The binder covered a patch of peptide deformylase from Micromonosporaceae where loops and helices from near the two ends of the chain lay side by side. The patch mixed small nonpolar residues with numerous arginines.

Target sequence: MTMRPIRIIGDPVLRTGCEPVTSFDADLRALVGDLMDTLLGAPGRAGVAAPQIGVPAQVFVYDADGHRGHMINPTVELSEESQDDDEGCLSIPGLYFPTPRALHATARGFDQHGEPLTISGSGFLARALQHETDHLAGRLYVDTLRGDARRRALREIRAGRFDSPTRRR

The starting design was a helical minibinder of 78 residues: MSEEDEDEEEEDFEFAKELFTNFIKEPKNNWRLSRRLKKYFTSPEFLKDFADLFGLSDADAEELRKLYLETLEELDKR

All complexes described here were computer models, and the binding outcomes were predicted from them rather than measured. In each round, replacements were made in the template, the best design up to that point, and the result was compared with it.

## Round 1: L19H

With L19H, predicted affinity went down. L19, in the binder's first helix, had rested against the target's loop residues G10 and D11. The histidine variant could not be placed reliably on the target, so its contacts offered no explanation. The starting design remained the template.

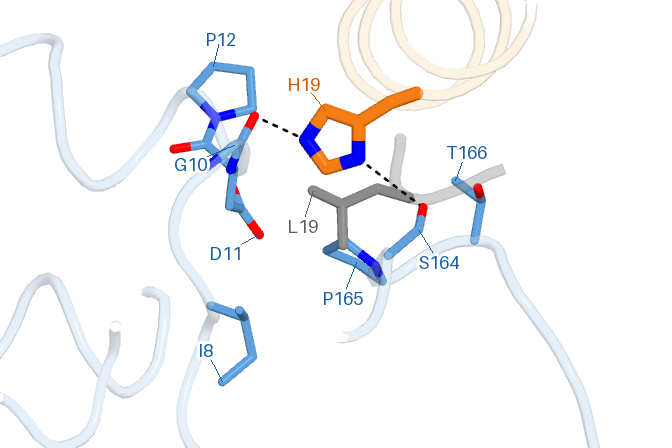
L19H near target G10, D11 and P12, with the old side chain in gray, the new one in orange and target residues in blue. Only one of the repeated predictions is pictured each time, with dashes for its possible hydrogen bonds; the text follows the consensus of the predictions, so the two can differ.

## Round 2: D12N

D12N was predicted to improve binding. In the first helix, the aspartate had only grazed target R158 and F162, whereas the asparagine formed a hydrogen bond with R161. The two side chains are similar in size, so the gain probably came from a better-placed polar contact. D12N entered the template.

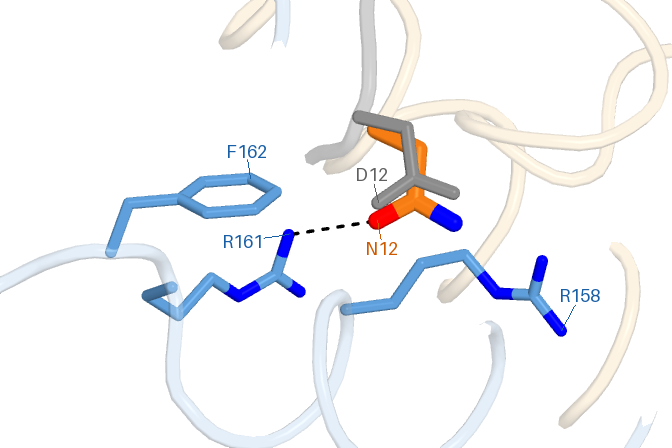
D12N with target R158, R161 and F162.

## Round 3: F23K, R32Q and E45Q

For F23K with R32Q and E45Q, the prediction was weaker binding. The first-helix F23 ring had lain against target R7, D11 and V13, but lysine reached only D11. The binder shifted, and its N12 and F15 both lost contact with target R161. Positions 32 and 45 made no lasting contact before or after, leaving the lost ring as the likeliest cause. The template was unchanged.

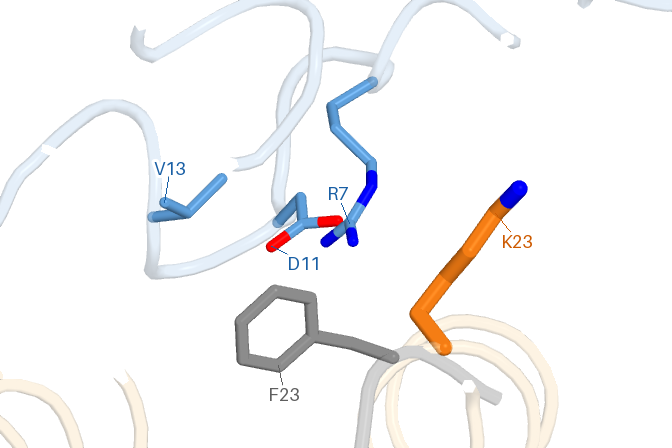
F23K with target R7, D11 and V13.

## Round 4: R36I and E45Q

Predicted affinity fell sharply with R36I and E45Q. In the second helix, R36 had formed a salt bridge with target E19 and hydrogen bonds to the backbone of T16 and G17, while E45 had lain clear of the target. Isoleucine cannot make those bonds, but the variant's placement was too uncertain to establish a cause. The pair was discarded.

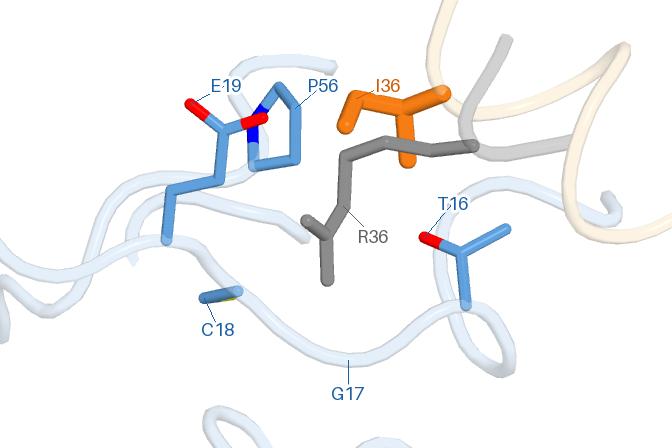
R36I with target T16, G17, C18, E19 and P56.

## Round 5: P27A and R36I

P27A with R36I strengthened binding in the prediction. The binder settled differently, and I36 traded arginine's polar bonds for nonpolar contact with target P12, V13 and P56. Binder F23 gained contact with P12, and K39 took up a hydrogen bond to the T16 backbone.

Position 27 stayed off the target, but removing a proline from the first helix may have allowed the new fit. Since R36I had fared so differently in round 4, its value appeared to depend on the accompanying replacement. Both changes entered the template.

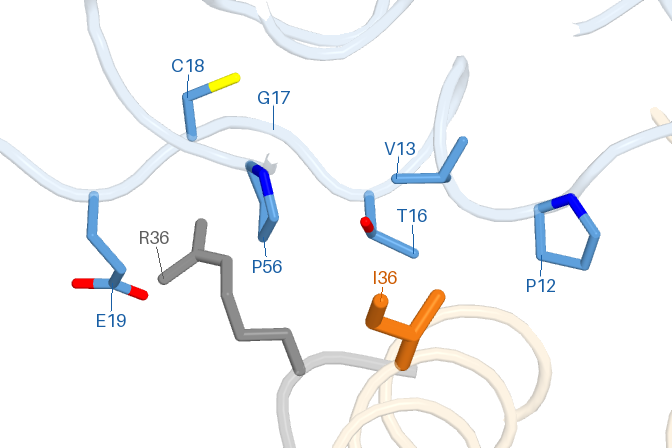
R36I with target P12, V13, T16, E19 and P56.

## Round 6: L19H

On the new template, L19H was called about even in predicted binding. The leucine now lay against target F162, while histidine instead touched G10 and hydrogen-bonded to its backbone. One contact may have offset the other, and the contrast with round 1 suggested that the surrounding design mattered. Leucine was retained.

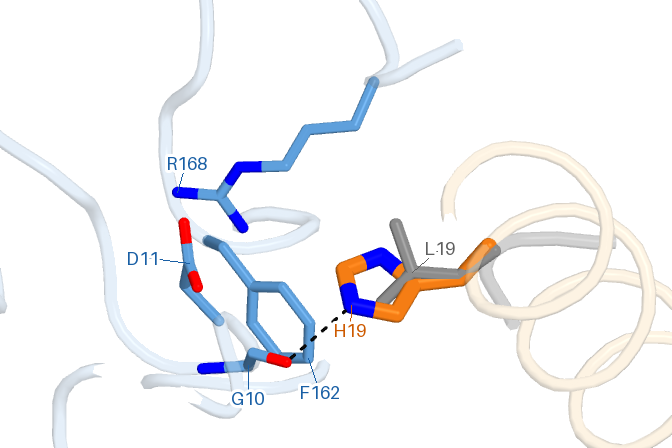
L19H with target G10, D11 and F162.

## Round 7: D58E

With D58E, predicted affinity stayed essentially level. This fourth-helix position made no lasting contact with the target in either form, and a slightly longer side chain of the same charge presumably changed little. The template kept D58.

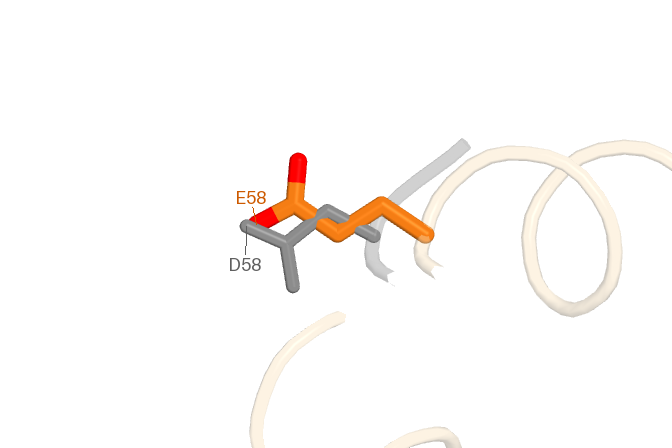
D58E, with no target residue near enough to be drawn.

## Round 8: F15E, T21K and K39R

F15E, T21K and K39R together were predicted to weaken binding. The first-helix F15 had contacted target R161 and F162, but glutamate kept only F162, despite a charge that might have suited the arginine. R39 merely brushed T16 and G17, losing the lysine's backbone hydrogen bond, and position 21 stayed off the target. Either loss could have been responsible, and the set was rejected.

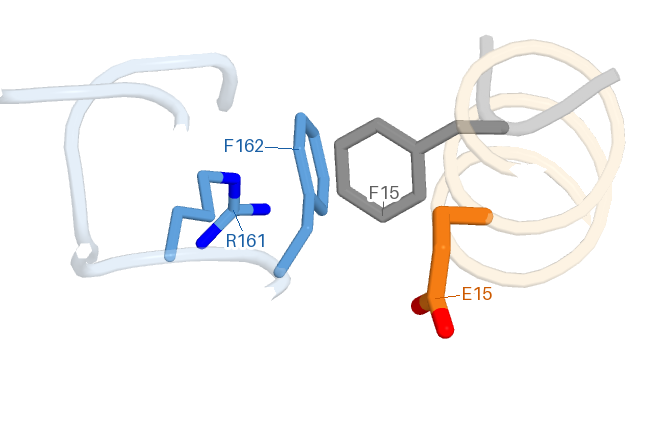
F15E with target R161 and F162.

## Round 9: F20Y, F23Y and L53F

For F20Y, F23Y and L53F, the computed verdict was worse binding. Both first-helix tyrosines preserved the old ring contacts, and Y20 added a hydrogen bond to the backbone of target G10. In the third helix, F53 kept leucine's contacts with I9, R158 and F162 and also reached G10. The contacts therefore did not explain the decline, and the template stood.

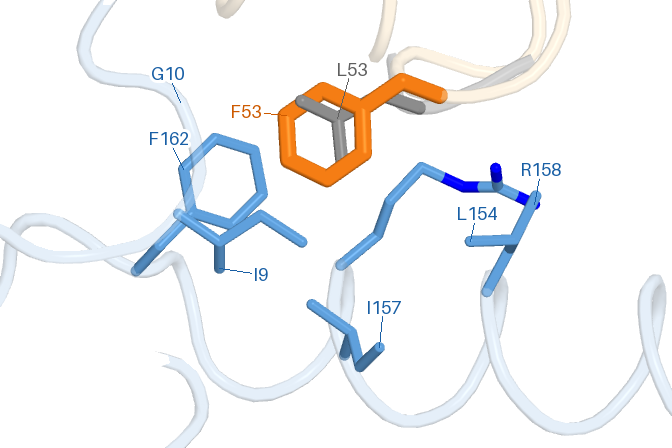
L53F with target I9, G10, R158 and F162.

## Round 10: L33Y, E45Q and D60N

Predicted affinity rose greatly with L33Y, E45Q and D60N. In the template, none of these positions had held a lasting contact. Y33, on the second helix, now hydrogen-bonded to target R7 and D11, as its long reach and hydroxyl group allowed. Q45, on the third helix, lay against R15, while N60 remained off the target.

The tyrosine was a plausible source of the gain, especially as E45Q had appeared in two weaker variants, but it was not tested alone. All three replacements were carried forward.

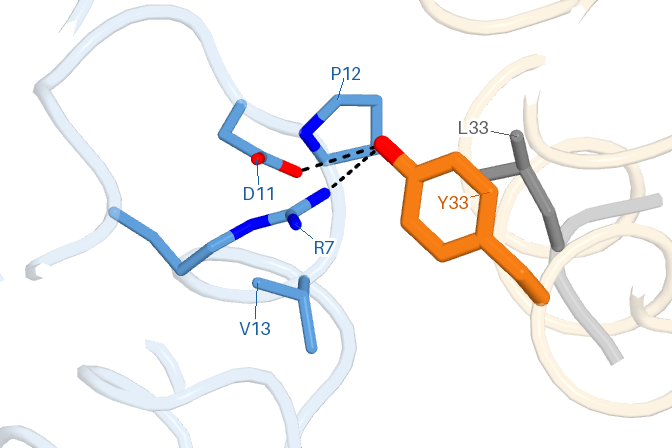
L33Y with target R7, D11, P12 and V13.

## Round 11: N12Y, Y40E and D49Y

N12Y, Y40E and D49Y were predicted to weaken binding severely. Y12 touched target R158 and F162 but lost the hydrogen bond to R161. In the second helix, E40 gained a hydrogen bond to T16 but gave up the ring's contact with R15. In the third, Y49 still touched R15 but could not replace aspartate's salt bridge. Weakening the hold on R15 from two sides probably contributed, and none was kept.

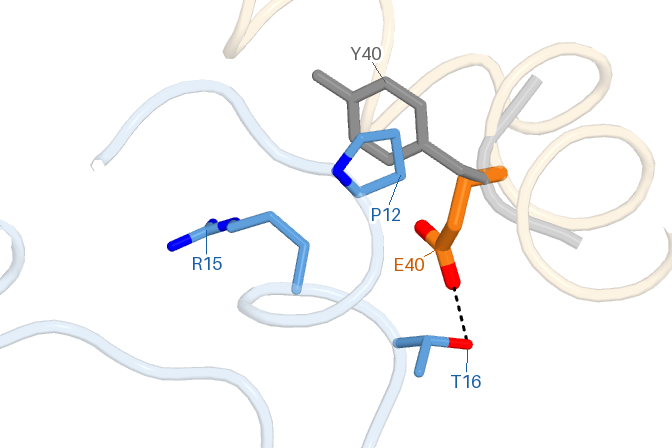
Y40E with target P12, R15 and T16.

## Round 12: F23I and K48G

For F23I with K48G, the prediction was much weaker binding. F23 had spanned target G10, D11 and P12, whereas isoleucine reached only P12. K48G removed a positive charge near target R150, which might have helped, but glycine also tends to destabilize helices. Reduced coverage of the loop and a looser third helix were both possible causes. The template was retained.

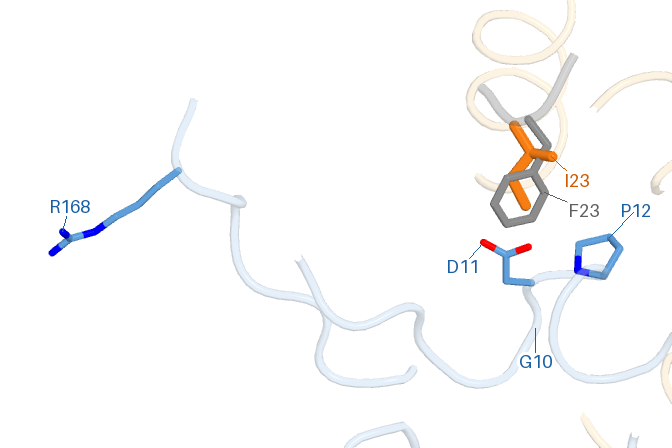
F23I with target G10, D11 and P12.

## Round 13: L19H, N22E and K28A

Predicted affinity dropped with L19H, N22E and K28A, all in the first helix. Leucine had only skimmed target F162 in this template, and histidine again hydrogen-bonded to the G10 backbone. Positions 22 and 28 made no lasting contact in either form. The contacts did not account for the decline, and the set was discarded.

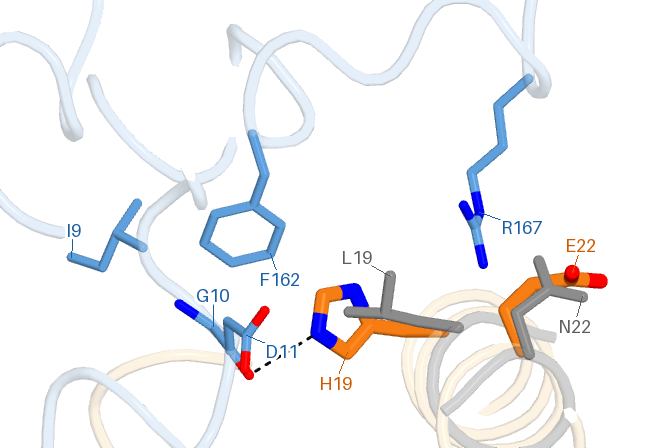
L19H and N22E with target G10, D11 and F162.

## Round 14: N12W and Y40G

N12W with Y40G weakened binding in the prediction. Tryptophan lay against target R158 but, like tyrosine earlier, lost the hydrogen bond to R161. Glycine left only faint contact with P12 and T16, where Y40 had covered these and R15. Binder F46 came into contact with P12 and R15, apparently without making up the loss. Neither replacement was kept.

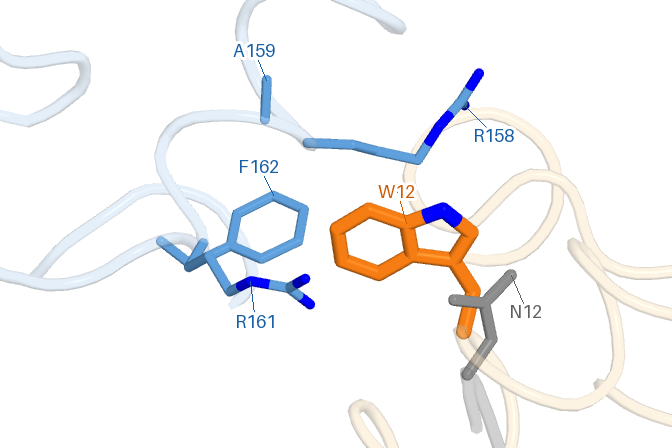
N12W with target R158, R161 and F162.

## Round 15: F20W, E26N and Y33F

For F20W, E26N and Y33F, the computed verdict was far worse binding. W20 kept contact with target P12 and added G10. However, N26 lost the first helix's salt bridge to R7, and F33, lacking a hydroxyl, lost the hydrogen bonds to R7 and D11. These polar bonds probably mattered, although their separate contributions could not be resolved. The template stood.

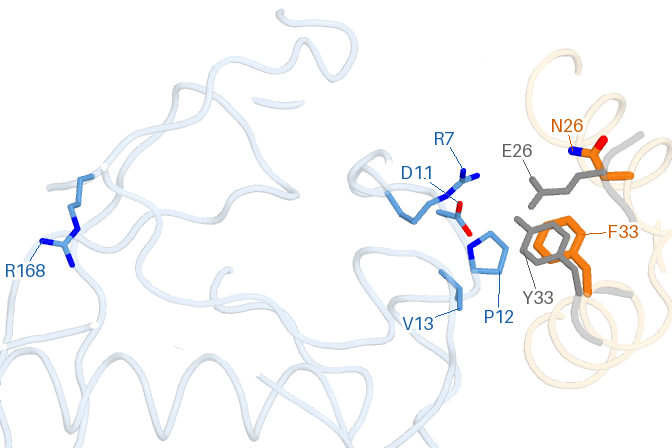
Y33F and E26N with target R7, D11, P12 and V13.

## Round 16: K39Q and F54R

With K39Q and F54R, predicted affinity declined. Glutamine preserved lysine's contacts with target T16, including the backbone hydrogen bond. In the third helix, R54 lost the ring's contact with target F162, as did binder F15 and L53. Breaking up this nonpolar cluster, with a positive charge near target R158, was the likelier cause. The pair was rejected.

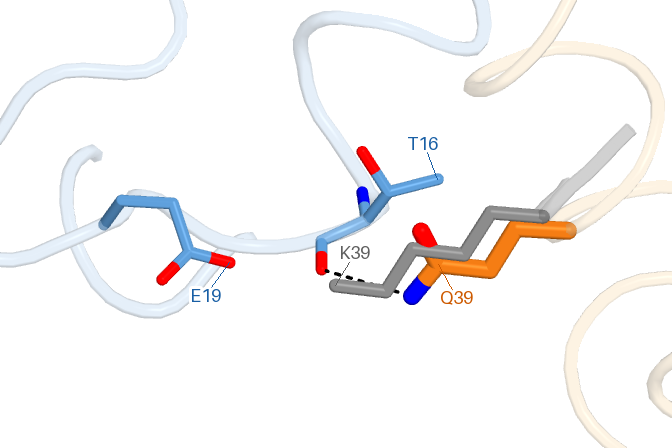
K39Q with target T16 and E19.

## Round 17: I36V and Y40W

I36V with Y40W was predicted to weaken binding. The shorter valine kept target P12 and V13 but no longer reached P56. Tryptophan, though larger than tyrosine, touched only P12 and lost R15 and T16. Shape therefore seemed to matter more than bulk along the second helix, and the template was unchanged.

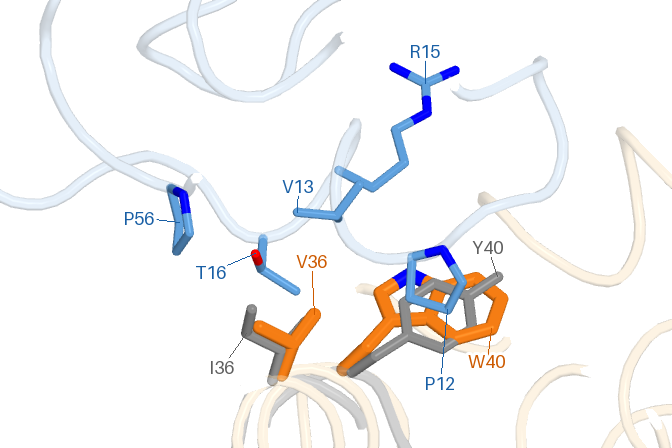
I36V and Y40W with target P12, V13, R15, T16 and P56.

## Round 18: I36Y and L53V

For I36Y with L53V, the prediction was much weaker binding. Y36 touched target P56 but lost P12 and V13. V53 kept contact with I9 and F162 and gained a backbone hydrogen bond to R158. A poor fit of the ring at position 36 was the more evident explanation, although valine's low helix propensity could have contributed. Neither was adopted.

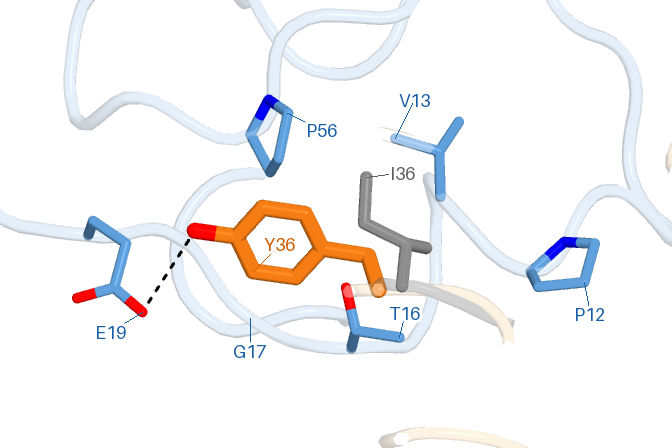
I36Y with target P12, V13 and P56.

## The final design and the target's preferences

The best design was the template from round 10, carrying D12N, P27A, L33Y, R36I, E45Q and D60N. It was predicted to bind far better than the starting design, with a confidently modelled interface.

Final sequence: MSEEDEDEEEENFEFAKELFTNFIKEAKNNWRYSRILKKYFTSPQFLKDFADLFGLSDANAEELRKLYLETLEELDKR

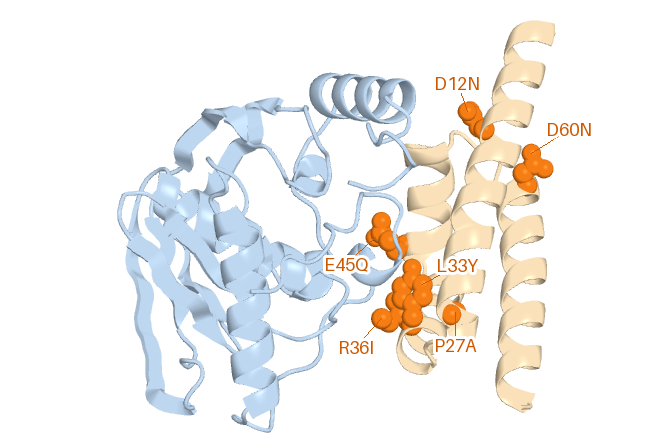
The final complex, with the target in pale blue, the binder in pale orange and side chains that differ from the start as orange spheres.

The predictions favored nonpolar coverage of two areas. Around target P12, binder F20, F23, I36, L37 and Y40 formed the main cluster, with phenylalanine preferred at 23, tyrosine at 40, and isoleucine at 36 when accompanied by A27. Around target F162, the favored residues were F15, L53 and F54.

At the edges, the models favored polar side chains with specific partners: N12 for target R161, E26 for R7, Y33 for R7 and D11, K39 for the T16 backbone, D49 for R15 and D52 for R150. Most of these preferences were inferred from combined replacements, and D52 was never varied.

The predictions argued against replacing interface rings with charged or smaller residues, removing the bonds to R7 and R15, and placing large aromatics at 12 or 36. Added bulk or a new hydrogen bond did not by itself ensure better predicted binding, which tended to be strongest when the existing contacts were preserved in both clusters.